User: The target is the DAGKc domain of Arabidopsis thaliana sphingosine kinase 2.

Target: GRPKRLLVFVNPFGGKKSAREIFVKEVKPLFEDADVQLEIQETKYQLHAKEFVKSMDVSKYDGIVCVSGDGILVEVVNGLLERADWRNALKLPIGMVPAGTGNGMIKSLLDTVGLRCCANSATISIIRGHKRSVDVATIAQGN

Starting binder: MEKLKLSGTPDDRMIGAKLAHVMYRYKHKKPILTFKEFVKDLKSNPDMRVEPKKYNEETGEPAIIFLWLPEFRLPLN

Model: All structures and outcomes here are computed predictions, untested by experiment.

User: How do S7E and K54D in the binder affect the bound state?

Model: It is predicted to be greatly destabilised, so the start remains the running best. E7 keeps its backbone hydrogen bond to target D135 but loses serine's side-chain bond. D54 trades a hydrogen bond to target L81's backbone for one to W86. Repulsion from target D135 may contribute, though neither substitution is isolated.

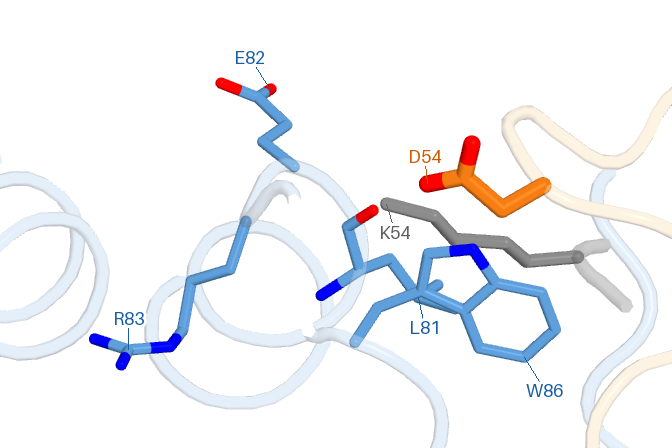
K54D near target L81 and W86, with the old binder overlaid on the new pose: old side chain gray, new orange, target blue. Throughout, dashed lines are the polar contacts of just the one model drawn; the description keeps to bonds found in a majority of the models.

User: Are A20V and I64S worth making?

Model: Not for binding; no change is expected, and neither is kept. Binder helix residue V20 reaches target I139 as well as A137, while S64 exchanges packing against target V134 for a hydrogen bond to S133.

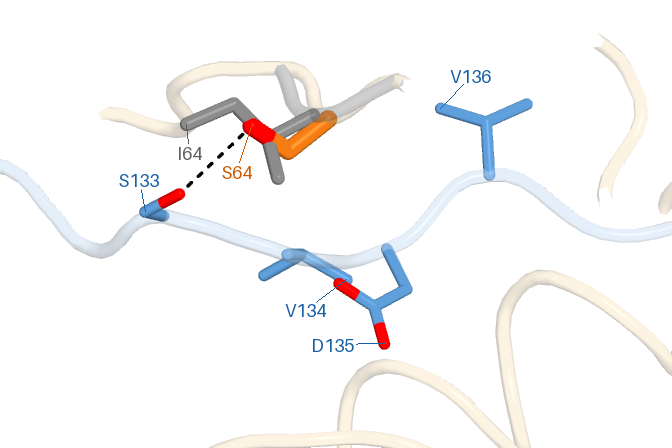
I64S beside target S133 and V134.

User: Where does the F38N, M48I mutant stand?

Model: Far behind the running best in predicted binding. Binder F38 and M48 both rest against target I139, and the mutant has no reliable pose. Disrupting that hydrophobic cluster is a plausible cause.

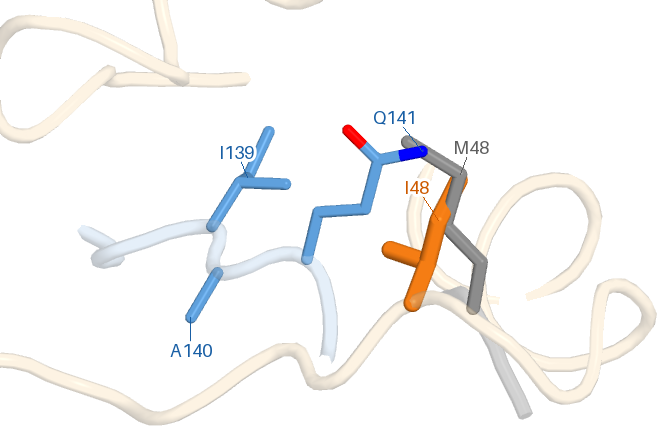
M48I near target I139, A140 and Q141.

User: Give a verdict on N45H with D47S: tighter, looser or the same?

Model: Probably looser, as modelled, so both are dropped. Binder loop position 45 loses its faint contact with target Q141. S47 keeps the backbone bond to target G142 and adds contacts, leaving the decline without a clear explanation.

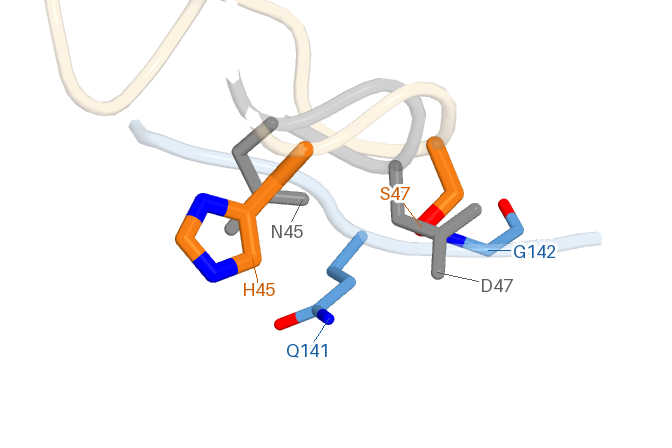
D47S and N45H near target Q141 and G142.

User: Suppose S7T and W68Y are present. Is the binder poorer?

Model: No, it is predicted to be better, and becomes the running best. T7 preserves both hydrogen bonds to target D135. The smaller Y68, on the binder's second strand, stays against target P93, G95 and I126 but no longer reaches target L6 or G63. These contacts do not reveal which substitution helps.

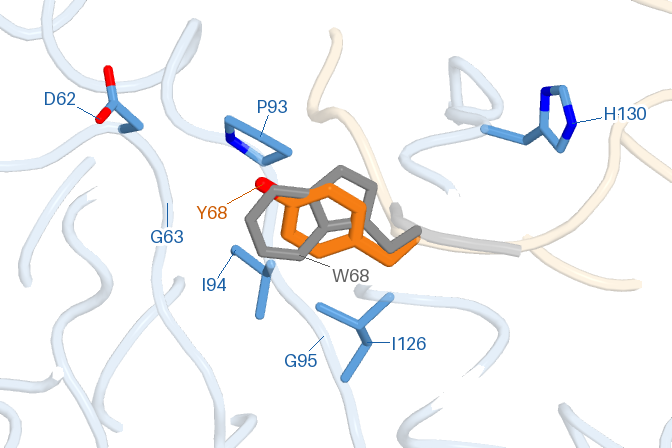
W68Y among target P93, I94, G95 and I126.

User: What do Y55K and Y68F do to the bound state?

Model: They slightly destabilise it in the prediction and are not kept. Binder position 55 only grazes target W86 either way, and loses faint contacts with target L81 and R87. F68 retains tyrosine's contacts without the hydroxyl, so the cause is unclear.

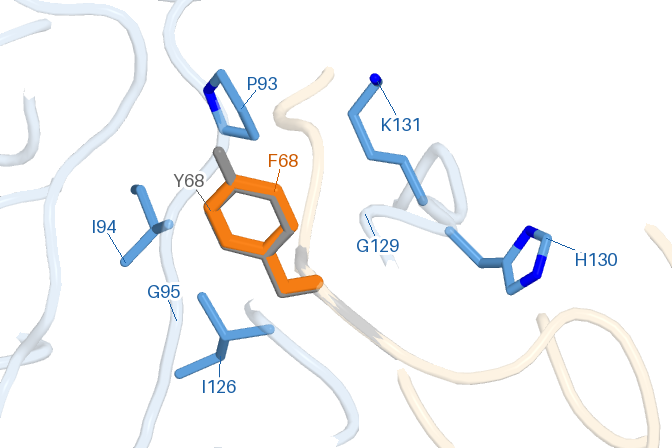
Y68F among target P93, I126 and K131.

User: I'm thinking about N56D with Y68W. Worth it?

Model: Probably not; binding is predicted to fall, and the running best stands. Binder N56 has no stable contact, whereas D56 forms a salt bridge with target R87. W68 regains target L6 and G63. Losses elsewhere, including binder K18's packing against target L109, may outweigh these additions.

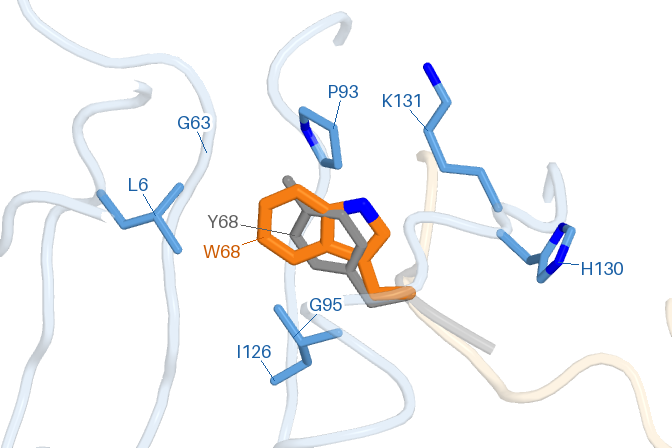
Y68W among target L6, G63, P93 and I126.

User: Where does the L6R, T7Y, A63I mutant place?

Model: Level with the running best in predicted binding, and it is set aside. In the binder's loops, R6 adds a hydrogen bond to target D135's backbone, Y7 swaps its side-chain bond to D135 for packing, and I63 gains packing against target L81 and V136. Gains and losses may cancel.

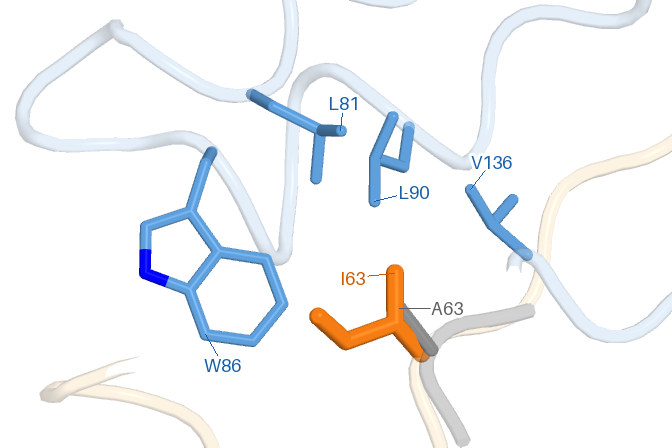
A63I near target L81, W86 and V136.

User: Tighter, looser or the same with R49S and Y68W?

Model: Much looser, by prediction, so neither is kept. S49, on the binder's first strand, keeps the backbone bond to target A140, and W68 again reaches further. Binder K18 loses a hydrogen bond to target S108, but the contacts hardly explain so large a fall.

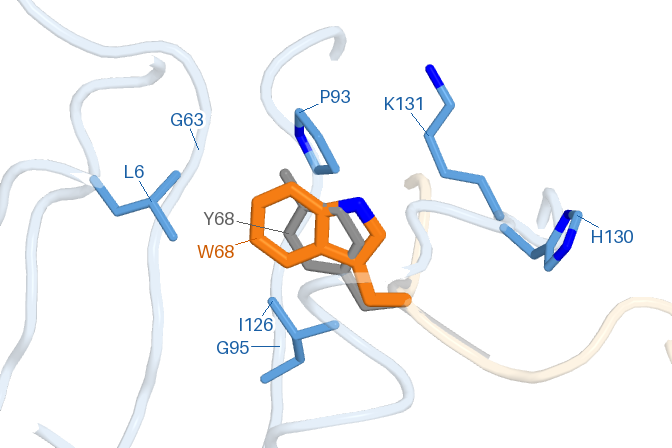
Y68W among target L6, G63, G95 and K131.

User: Would K18Y, N56D and Y68W together make a poorer binder?

Model: No, a better one in the prediction, and all three enter the running best. On the binder's first helix, K18 hydrogen-bonds to target S108 and T112; Y18 instead lies against M105, S108 and L109. D56 and W68 make the contacts described earlier. Since that pair loses ground without K18Y, the tyrosine appears responsible, perhaps because its ring suits the hydrophobic M105 and L109.

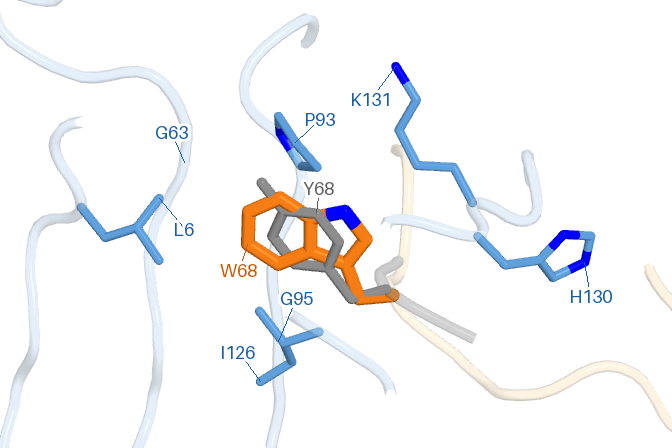
Y68W beside target L6, P93, I126 and K131.

User: How do K53A and K54M affect the bound state?

Model: Its computed stability is essentially unaltered, and both are left out. Binder loop residue A53 retains the backbone bond to target V136 and the surrounding packing, suggesting that the long side chain is dispensable. M54 touches target L81 as well as W86, without evident benefit.

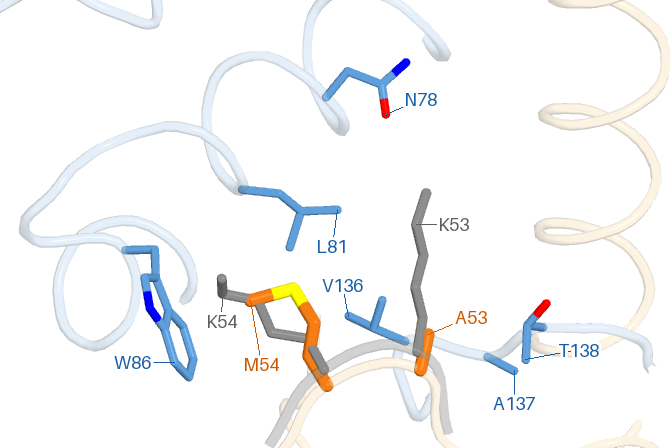
K53A and K54M near target L81, W86 and V136.

User: Is P62K with W68F worthwhile?

Model: Not for binding, which is expected to stay the same, so the running best stands. Binder P62 only brushes target D135, and K62 adds just a faint touch on W86. F68 gives up target L6 and G63 but holds the rest of the pocket, which seems sufficient.

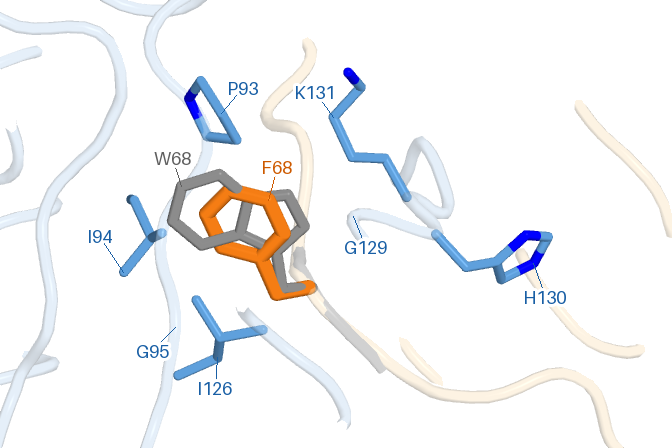
W68F among target P93, G95 and I126.

User: Where does the K54L, A63L, L67Y mutant stand?

Model: Far behind the running best in modelled binding. The pose moves: binder L67 sits against target M96 and V134, whereas Y67 occupies the pocket around target P93 and I126 that normally holds binder W68. L54 gains hydrophobic contacts, but L63 loses the backbone bond to target V136, and binder T7 releases D135. The second strand appears to slip out of register, though no single substitution can be blamed.

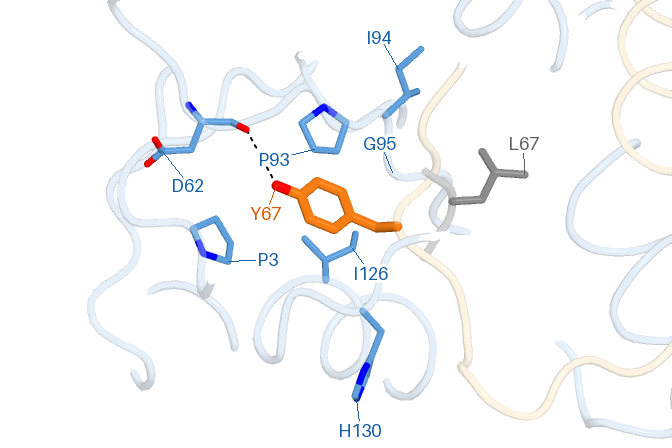
L67Y near target D62, P93 and I126, with the old binder overlaid on the new pose.

User: What is the verdict on I64K with R73K?

Model: Slightly tighter, as predicted, and both join the running best. K64, on the binder's second strand, keeps isoleucine's packing against target S133 and adds a salt bridge to D135. Binder position 73 merely grazes target V113 either way. The new charge pair is a plausible cause, though it is not tested alone.

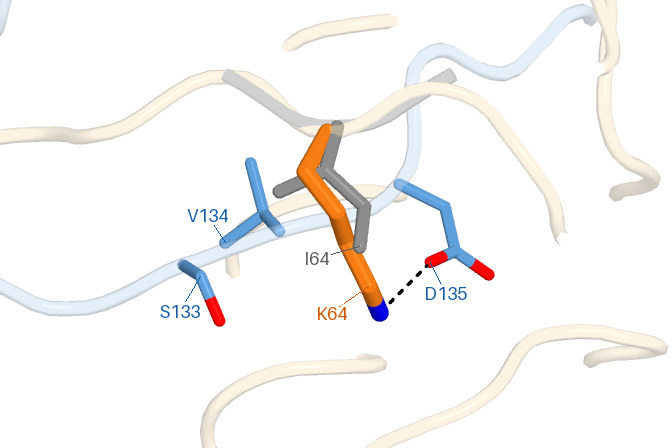
I64K beside target S133, V134 and D135.

User: Suppose I15E and E71N are added. Does binding suffer?

Model: No, it is predicted to be about as good, and neither is retained. Binder helix residue E15 gives up packing against target V134 and forms a salt bridge with R132, while binder D12 loses its own bridge there, possibly an even trade. N71 loses only a faint contact with target H130.

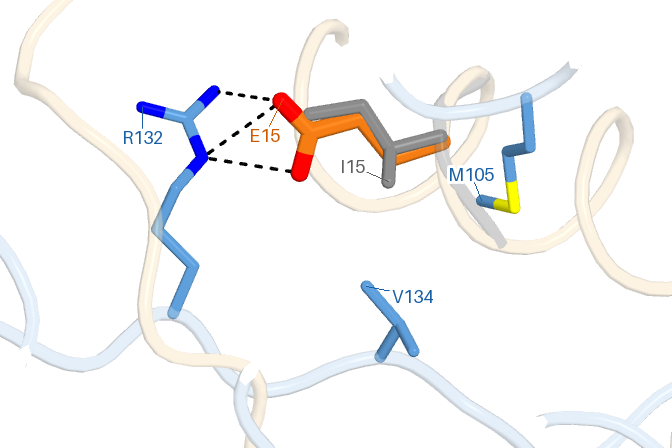
I15E near target R132 and V134.

User: What is the impact of D47Y and E51Y on the bound state?

Model: Little or none is predicted, so the running best stays. Binder Y47 loses the backbone bond to target G142 but rests against G142 and N143. Y51 keeps its backbone bond to target T138 and adds packing, which may compensate.

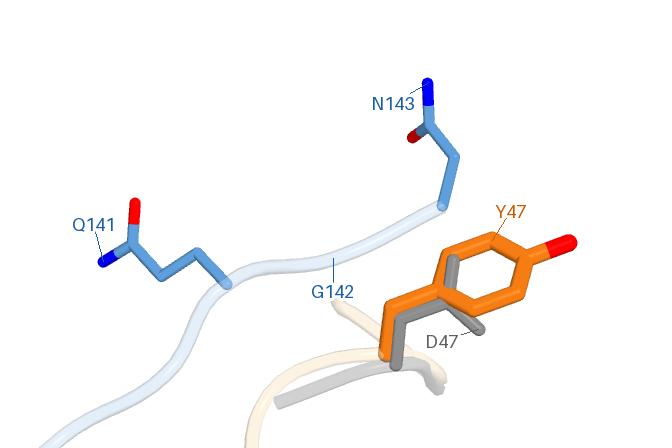
D47Y beside target G142 and N143.

User: Are T7S, Y26N and W68F worth it?

Model: Not for binding; no change is expected, and none is adopted. Binder S7 keeps both bonds to target D135. Helix residue N26 loses target G71 but still touches V74, and F68 preserves most of tryptophan's contacts. The smaller side chains seem adequate together.

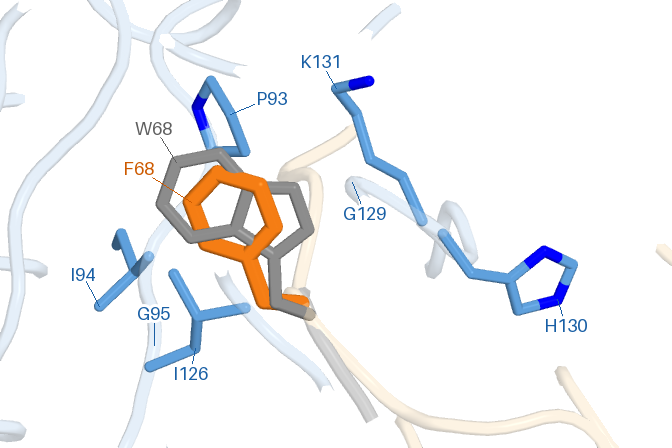
W68F among target P93, I94, I126 and K131.

User: How does A63W with F66W compare with the running best?

Model: Level in predicted binding, so neither is kept. Binder W63 extends to target R87 and L90, and W66 to target K131 and R132, both keeping their backbone bonds. Binder D47 loses its hold on target G142, which may offset the added packing.

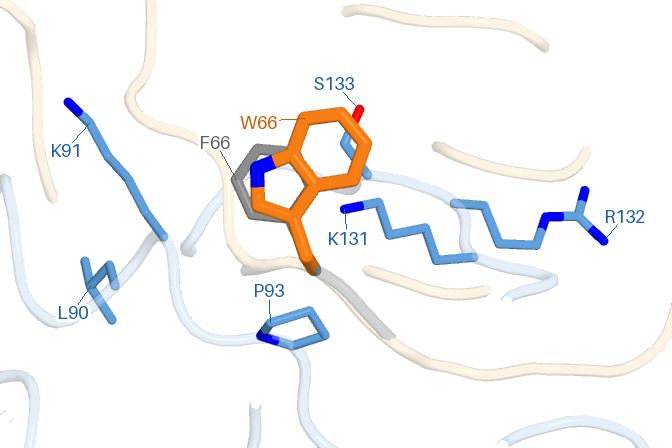
F66W near target K91, P93, K131 and R132.

User: Which design is best overall?

Model: The one carrying S7T, K18Y, N56D, I64K and R73K, with position 68 back at tryptophan. It is predicted to bind far better than the start, with a confidently modelled interface.

Final binder: MEKLKLTGTPDDRMIGAYLAHVMYRYKHKKPILTFKEFVKDLKSNPDMRVEPKKYDEETGEPAKIFLWLPEFKLPLN

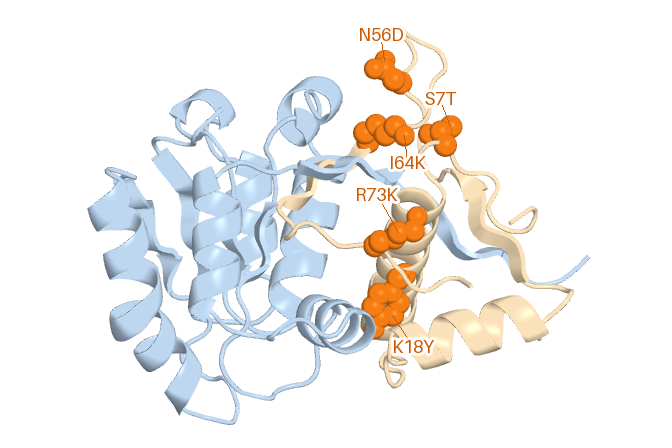
The whole final complex, with the target pale blue, the binder pale orange and side chains that differ from the start as orange spheres.

User: What does this target want from a binder?

Model: The predictions favor backbone pairing along target R132 to G142, supplied by binder positions 47 to 53 and 63 to 67. They favor an aromatic ring at 68 against target P93 and I126, where tryptophan, tyrosine and phenylalanine can each serve, and tyrosine at 18 against target M105 and L109, the best-supported single gain. Around these, the best design has a small hydroxyl side chain at 7 and lysine at 64 facing target D135, plus acidic residues at 12 and 56 facing target R132 and R87.

The combinations to avoid, on these predictions, are acids at binder 7 and 54, F38N with M48I, R49S with Y68W, and tyrosine at 67 with leucines at 54 and 63. Extra bulk at 47, 51, 63 or 66 adds contacts without a predicted gain in the mutants tried, so keeping the strands in register appears to matter more than enlarging their side chains.